A phenylalanine on a helix is the landmark of this binding site, its aromatic ring sharing the surface with small hydrophobic side chains and a few charges. The target is a type II toxin-antitoxin system VapC family toxin from Methanosarcina mazei, and the design is an 81-residue minibinder.

Target sequence: MPLSKTEINVIELYRGAYLSRKTHQNLEEIKKLLECFQVLELEESVYKVFASLSANLLSKGTSIGAFDELIAAITLFHGERIVTRDSHFKEVTGLEVIVY

Starting binder: MSKRMRIEGRIGGRELSIEPSEEEAEVLLELAEELKSGELTLSEFADEAHEALRESLSPLSDIEAQVFVLQFAKKVKAALQ

Backbone model:
């Protein structure tokens, strides 16, 4: 079973490499790491999922941050569940969250 | 044996299936023709399908129903190509 990462997670990995003192080494490691993952795309259909999800959380006063809301929307649209150390993802209706 | 449309989707790792009524299925088939002809965009098709399936989707939250119909719309568009 392939492991999955959203495009947002991939962007964060690349950002981390450019923040490090070993940028090129870390970029090579990211390339190798991503060979093991299915990358879930931020498709056009995700736009409205994110918009409604984010607005719903805002209306309830339980916003979890734009990047995490994008991760949630991408994950939800692709039918996946999220495995995370961050329990605030449980605020998202319909998202199956496994907290470790 | 009657022809029964079945729509499948996946929400949060859970497989879901609905069987539209004959009336709902008839509307969906008309919407699929409009998607094929370009009269509807994929997003517009999803909005119309959501309304057409309102009763079948009633056990789902609004967000879950939205995701379900968008997954369906993507599958319909792929099948038309």
């Amino acid at each position: 079973m392939p492991l999955s990462k959203t495009e947002i997670n991939v962007i964060e990995l690349y950002r981390g490499a450019y923040l490090s003192r070993k940028t090129h080494q870390n970029l090579e490691e990211i390339k190798k790491l991503l060979e093991c993952f299915q990358v879930l795309e931020l498709e056009e259909s995700v736009y409205k999922v994110f918009a409604s999800l984010s607005a719903n959380l805002l209306s309830k006063g339980t916003s979890i941050g734009a990047f995490d809301e994008l991760i949630a929307a991408i994950t939800l649209f692709h039918g996946e569940r999220i495995v995370t150390r961050d329990s605030h993802f449980k605020e998202v209706t319909g998202l199956e969250v496994i907290v470790y | 044996m009657s022809k029964r449309m079945r729509i499948e989707g996946r929400i949060g790792g859970r497989e879901l299936s609905i069987e539209p009524s004959e009336e709902e299925a008839e509307v969906l088939l008309e919407l699929a023709e409009e998607l094929k002809s370009g009269e509807l965009t994929l997003s517009e098709f999803a909005d119309e399908a959501h309304e057409a399936l309102r009763e079948s989707l009633s056990p789902l939250s609004d967000i879950e129903a939205q995701v379900f119909v968008l997954q369906f719309a993507k599958k319909v568009k792929a099948a038309l190509q």

Every structure here is predicted, and every verdict on binding is computed from those structures rather than measured.

At the start, the binder's third helix lays Ile63 against target Asn56, Glu64 against target Gly94, and Val67 against target Val49 and Leu76. Binder Leu70, Gln71 and Lys74 gather around the landmark, target Phe77. The second helix reaches target Lys48, while the first strand and the loop after it meet target Gly79. Each trial makes replacements in the best binder so far, the baseline.

Q: Should I expect Arg10Glu, Leu53Ala, Gln66Ile and Gln71Ala to boost binding?

A: No, expect a steep decline, with no reliable placement on the target. Binder Arg10 hydrogen-bonds to the backbone of target Gly79 and forms a salt bridge with target Glu80, which a glutamate would probably repel. The two glutamines also give up hydrogen bonds, to target Ser52 and the Phe77 backbone, so the blame can't be divided.

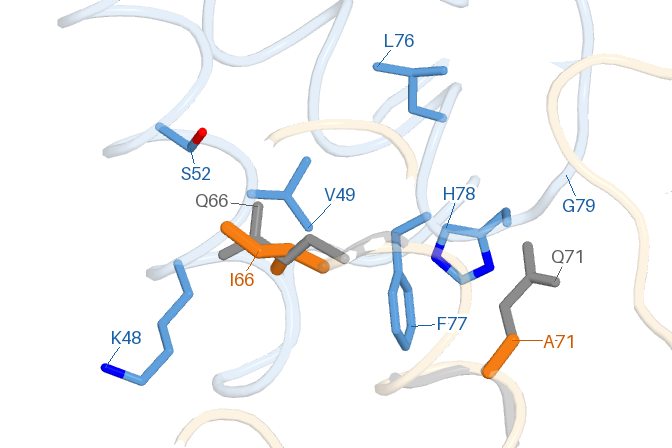
Gln66Ile and Gln71Ala near target Ser52 and Phe77, with old side chains gray, new ones orange and target residues blue. Throughout, dashed lines are the polar contacts of just the one model drawn; the text follows the consensus of the predictions, so the two can differ.

Q: Could you check whether Ile63Thr, Gln66Glu, Leu70Gly and Gln71Asn give the target a stronger predicted partner?

A: No, a roughly equivalent one, so the baseline stays. The binder shifts: Thr63 hydrogen-bonds to target Ser52 and the Leu53 backbone, Glu66 rests against target Lys48 and Val49, and Asn71 keeps the bond to the target's Phe77 backbone. These may offset Gly70 only grazing the ring and binder Gly13 losing its bond to target Gly79.

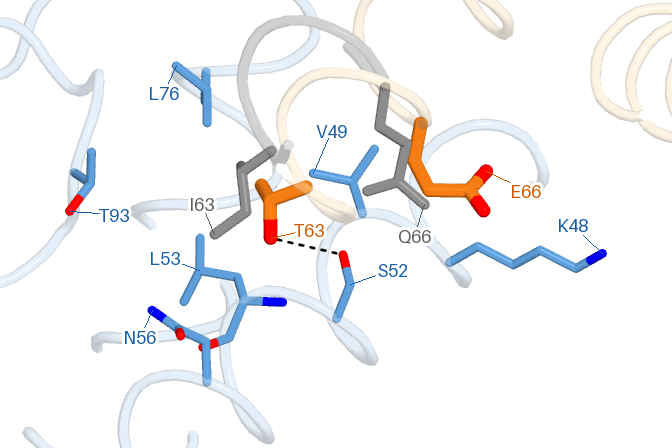
Ile63Thr and Gln66Glu beside target Lys48, Val49, Ser52 and Leu53.

Q: Is the binder predicted to be worse after Gly13Gln, Glu64Tyr, Gln66Arg and Gln71Leu?

A: Yes, it is predicted to bind far worse, and its position becomes uncertain. Leucine lacks the amide that links binder Gln71 to the target's Phe77 backbone, and arginine brings positive charge near target Lys48. Either could hurt, as could adding a side chain at Gly13 in the binder's loop.

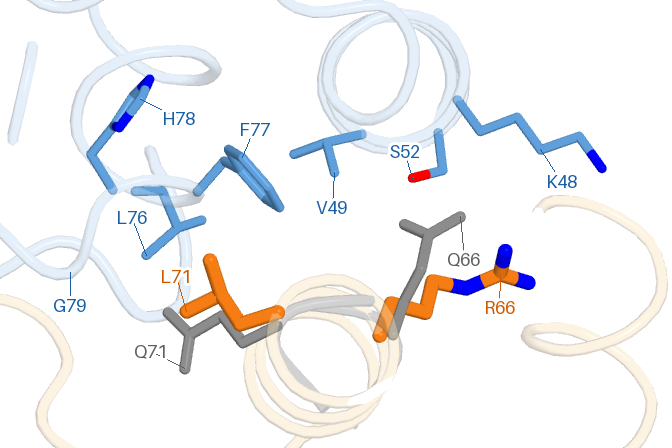
Gln71Leu and Gln66Arg laid onto the baseline's pose, near target Lys48, Ser52 and Phe77.

Q: Quick sanity check on Arg10Leu, Gly13Ala, Ser61Arg and Glu64Ile: gain, loss, or wash?

A: A large predicted loss, with no trustworthy bound arrangement. Binder Arg10 and Gly13 both hydrogen-bond to the backbone of target Gly79. Leucine's side chain cannot do that, and alanine may restrict a loop shape that glycine allows, though neither is tested alone.

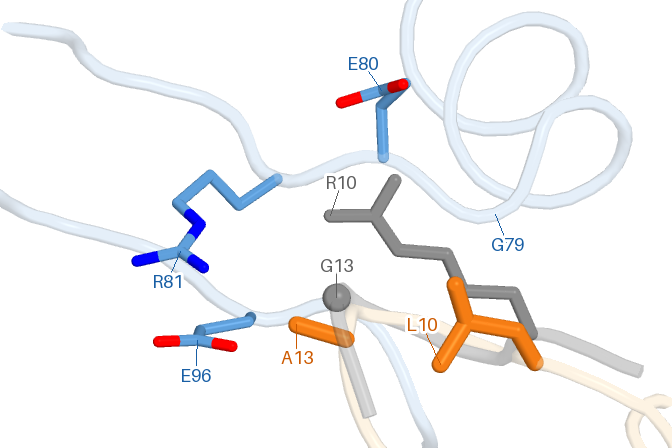
Gly13Ala and Arg10Leu facing target Gly79 and Glu80.

Q: Should I expect Ser43Gln, Ile63Gln and Gln66His to boost binding?

A: No, expect a sharp decline and no settled fit. In the baseline, binder Ser43 hydrogen-bonds to target Lys48, Ile63 leans on target Asn56, and Gln66 bonds to target Ser52. All the newcomers can form hydrogen bonds, so their length or shape may be the trouble.

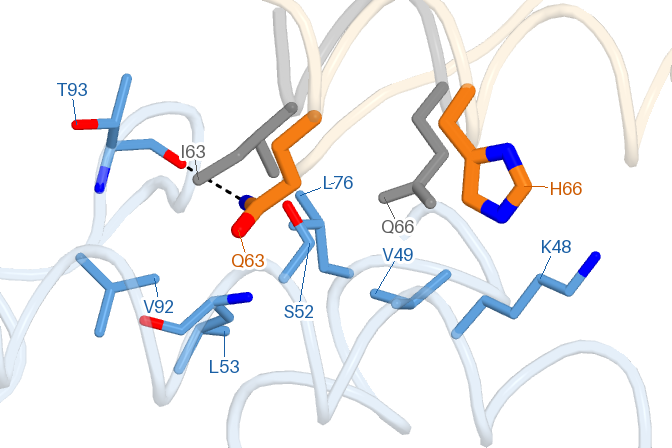
Ile63Gln and Gln66His near target Lys48, Ser52 and Leu53.

Q: Could you check whether Arg14Lys and Lys74Met make a stronger predicted partner than the baseline?

A: No, a much weaker one, which the prediction cannot place securely. Binder Arg14 has no consistent target contact, whereas Lys74 lies against target Phe77 and forms a salt bridge with target Glu43. Methionine keeps a long side chain but drops the charge, making the lost bridge the likelier cause.

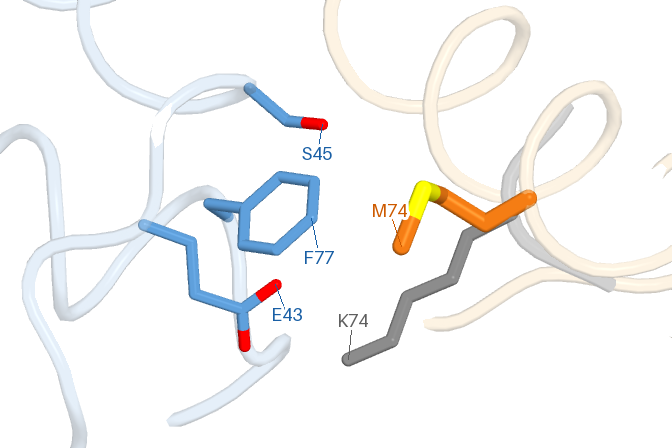
Lys74Met with target Glu43, Ser45 and Phe77.

Q: Is the binder predicted to be worse after Gly12His, Leu42Ile and Ser43Thr?

A: Yes, modelled binding is far worse, with no dependable complex. Binder Gly12 skims the target loops around Gly79 and Gly94, where a histidine ring may not fit. The other replacements add branching near the backbone and could disturb binder Ser43's bond to target Lys48.

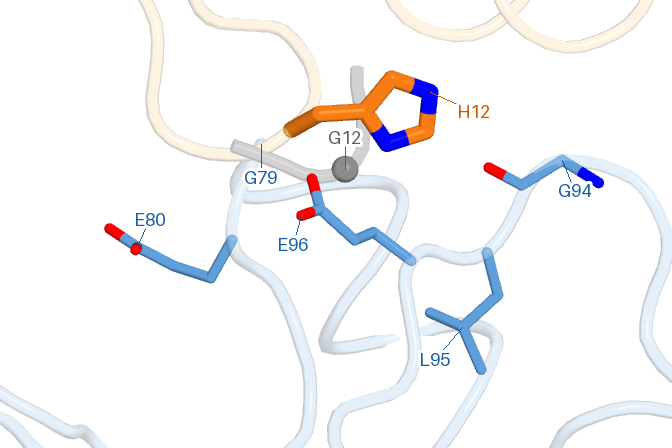
Gly12His beside target Gly79, Glu80, Gly94 and Glu96.

Q: Quick check on Arg14Phe, Ser43Thr, Glu64Gly and Gln66Arg: gain, loss, or wash?

A: A heavy predicted loss, leaving the new contacts uncertain. Arginine again replaces the binder glutamine that bonds to target Ser52, perhaps meeting repulsion from target Lys48. Glycine also removes the side chain touching target Gly94 and may loosen the binder's third helix.

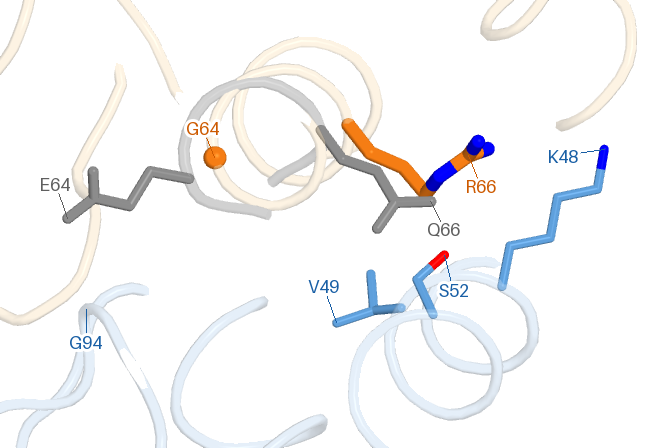
Gln66Arg and Glu64Gly with target Lys48, Ser52 and Gly94.

Q: Should I expect a boost from Arg10Glu, Ile63Pro, Gln71Leu and Lys74Met?

A: No, expect a severe decline, with no convincing docked position. This set removes the binder's salt bridges to target Glu80 and Glu43, along with its hydrogen bond to the target's Phe77 backbone. Those losses could suffice, whatever proline does near target Asn56.

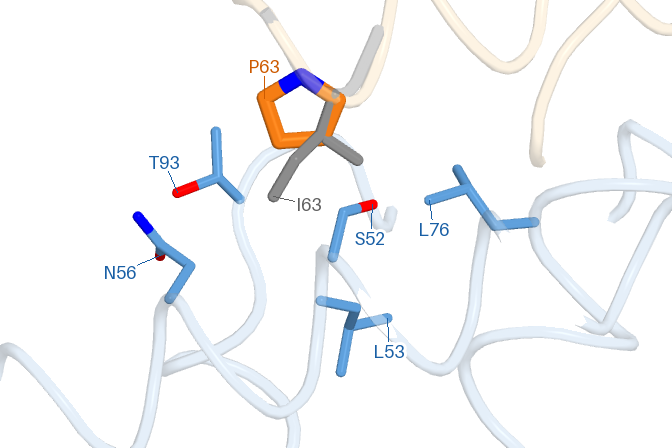
Ile63Pro laid onto the baseline's pose, near target Ser52, Leu53 and Asn56.

Q: If you have time, do Glu64Pro and Lys74Arg give the target a stronger predicted partner?

A: No, a comparable one, and the baseline stands. Binder Arg74 preserves lysine's salt bridge to target Glu43 and its contact with target Phe77, suggesting that either positive side chain serves. Binder Pro64 only brushes target Gly94, with no evident net cost.

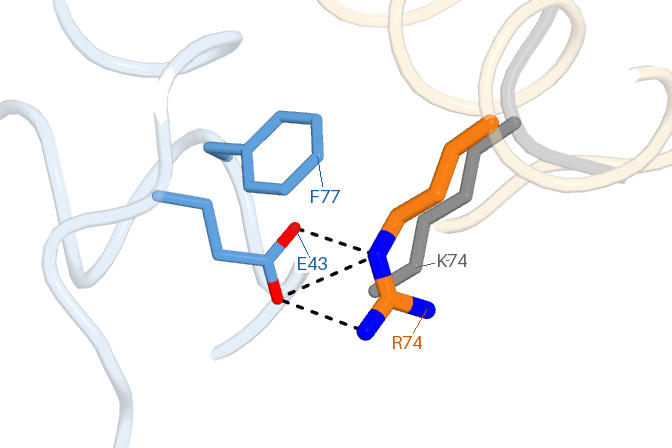
Lys74Arg with target Glu43 and Phe77.

Q: Is the binder predicted to be worse after Glu64Pro, Leu70Gln and Lys74Arg?

A: No, it is predicted to bind better, and all three replacements enter the baseline. Only Leu70Gln separates this from the previous trial, so it earns the credit in this setting. Where leucine touches target Phe77, glutamine also reaches target Ser45 and Val49, and its longer, polar-tipped side chain plausibly suits that mixed surface.

Meanwhile, binder Pro64 settles on target Thr93, and Ile63 picks up target Leu53. Binder Gln66 trades its hydrogen bond to target Ser52 for contact with target Lys48 and Val49.

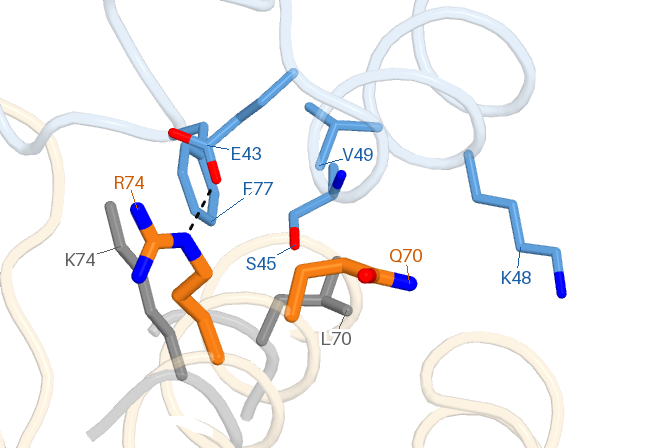
Leu70Gln and Lys74Arg near target Glu43, Ser45, Val49 and Phe77.

Q: Quick sanity check on Arg10Tyr, Asp47Leu and Gln71Asn: gain, loss, or wash?

A: A large predicted loss, without a clear binding position. Leucine cannot keep binder Asp47's salt bridge to target Lys48, and tyrosine may miss arginine's bond to target Gly79. Gln71Asn is less suspect, since it also appears in an earlier set that breaks even.

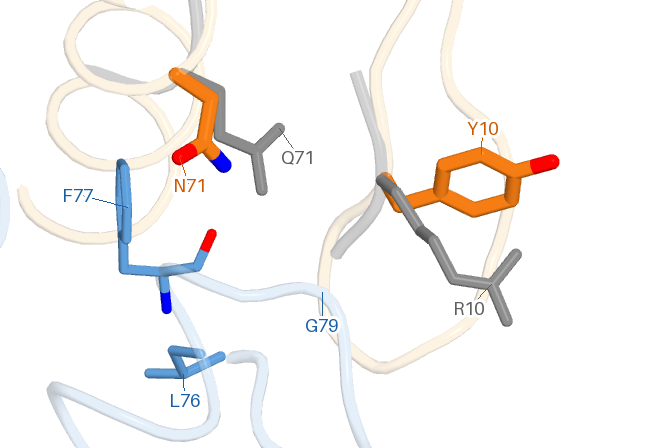
Gln71Asn and Arg10Tyr laid onto the baseline's pose, beside target Leu76, Phe77 and Gly79.

Q: Should I expect Arg10Leu, Ile11Met, Val67Leu and Gln70Asn to boost binding?

A: No, expect a major decline and no reliable fit. The binder again loses the arginine that bonds to target Gly79. Leucine may also crowd the spot Val67 fills against target Val49 and Leu76, while asparagine may fall short of binder Gln70's contacts.

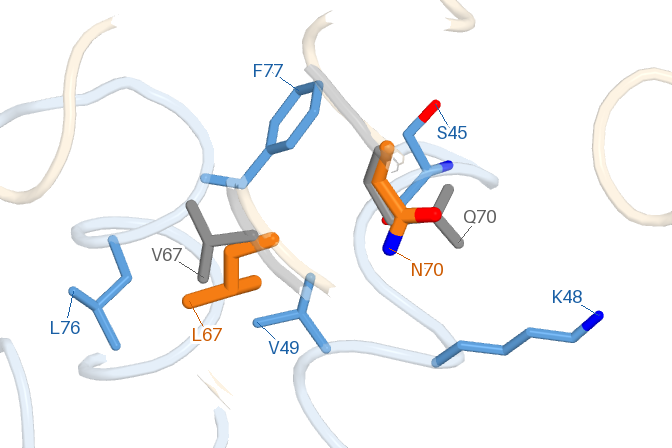
Gln70Asn and Val67Leu laid onto the baseline's pose, near target Val49, Leu76 and Phe77.

Q: Could you check whether Leu16Val and Ile63Val give the target a stronger predicted partner?

A: Yes, a stronger one in the prediction, and both join the baseline. Binder Val63 keeps isoleucine's contacts with target Leu53 and Asn56, while position 16, on the second strand, has no lasting target contact before or after. Binder Ile11 now rests on target Gly94, and Gln66 on target Ser52. Smaller side chains may let the binder settle closer, but neither replacement can claim the gain alone.

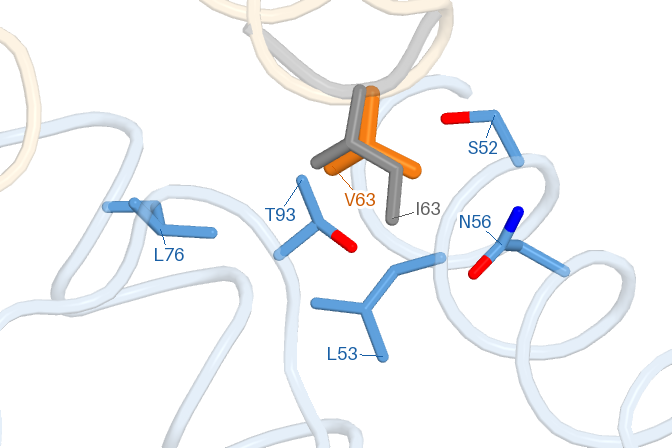
Ile63Val beside target Ser52, Leu53 and Asn56.

Q: Is the binder predicted to be worse after Val63Pro and Gln66Ile?

A: Yes, computed binding is far worse. Binder Pro63 keeps target Leu53 and Asn56 and adds Ser52, while Ile66 keeps target Lys48 and Val49 but loses Ser52. Such small contact changes don't explain so large a drop.

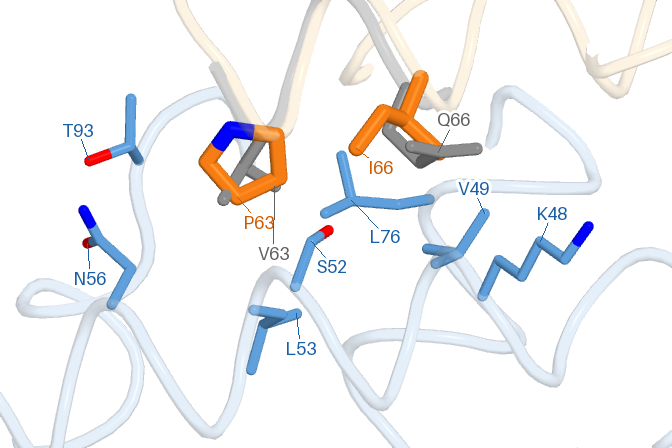
Val63Pro and Gln66Ile along target Lys48, Val49, Ser52, Leu53 and Asn56.

Q: Quick check on Arg10Gln, Asp47Phe, Gln66Phe and Arg74Tyr: gain, loss, or wash?

A: A big predicted loss, with the binder's placement in doubt. Aromatic rings replace binder Asp47 and Arg74, removing the salt bridges to target Lys48 and Glu43. That probably hurts, as may losing Arg10 and adding bulk at binder position 66.

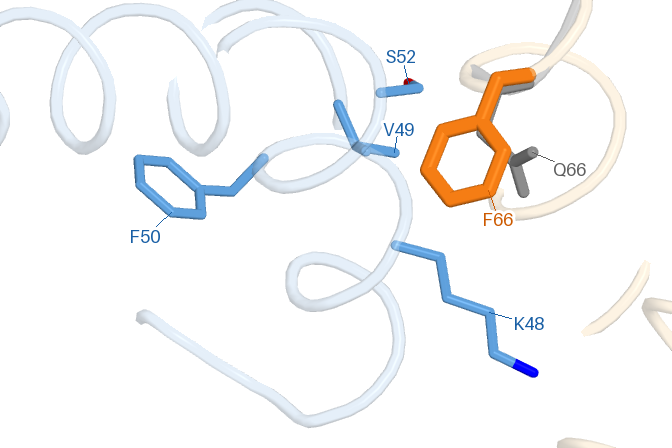
Gln66Phe laid onto the baseline's pose, near target Lys48, Val49 and Ser52.

Q: Should I expect Ala46Gly, Leu57Ile, Pro59Gly and Gln66Glu to boost binding?

A: Yes, a boost is predicted, and all four are kept. Binder positions 46 and 57 in the second helix, and 59 in a loop, make no regular target contact either way. Binder Glu66 touches target Lys48, Val49 and Ser52 as glutamine does, while Ile11 slips off target Gly94 and Gln70 off target Ser45. A negative charge near target Lys48 may help, but the contacts don't explain the gain or single out a replacement.

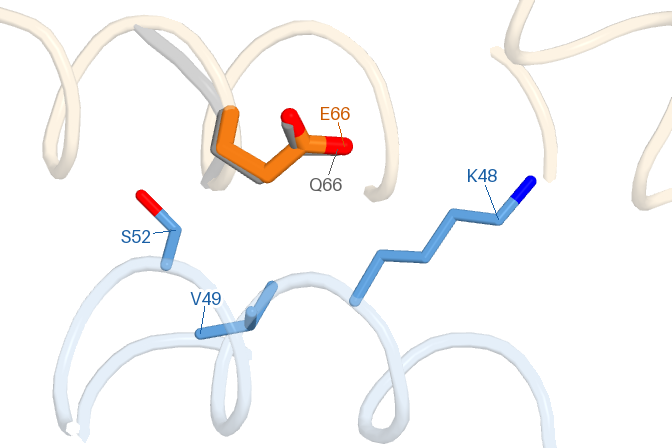
Gln66Glu with target Lys48, Val49 and Ser52.

That design is the best overall, and it is predicted to bind far better than the start. It carries Leu16Val, Ala46Gly, Leu57Ile, Pro59Gly, Ile63Val, Glu64Pro, Gln66Glu, Leu70Gln and Lys74Arg, and its interface is modelled with confidence.

Final binder: MSKRMRIEGRIGGREVSIEPSEEEAEVLLELAEELKSGELTLSEFGDEAHEALRESISGLSDVPAEVFVQQFARKVKAALQ

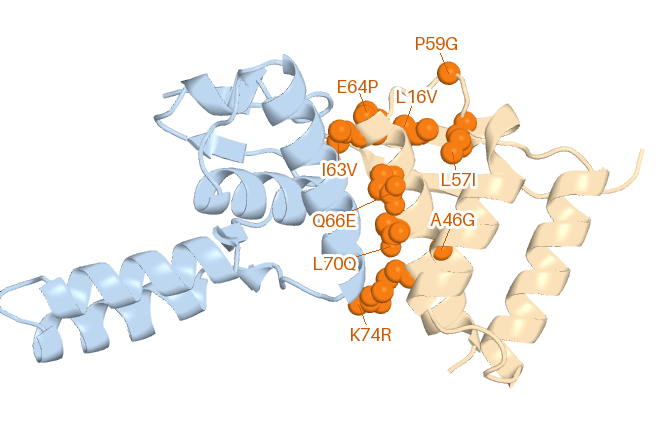
The whole final complex, with the target pale blue, the binder pale orange and side chains that differ from the start as orange spheres.

For this target, the predictions favor a binder helix that surrounds target Phe77. The clearest preference is glutamine at binder position 70, alongside an amide at 71 to bond with the target backbone and a positive charge at 74 for target Glu43. Along the same helix, the favored design has compact valines at 63 and 67 against target Leu53, Val49 and Leu76, proline at 64, and glutamate at 66, where glutamine also serves. On the flanks, binder Ser43 and Asp47 hold target Lys48, while binder Arg10 and Gly13 hold the backbone of target Gly79.

The warnings come from grouped replacements, so each is tentative. The predictions disfavor replacing binder Arg10 or Ser43, enlarging the loop glycines at 12 and 13, removing the charge at 47 or 74, dropping the amide at 71, or putting a positive, aromatic or hydrophobic side chain at 66.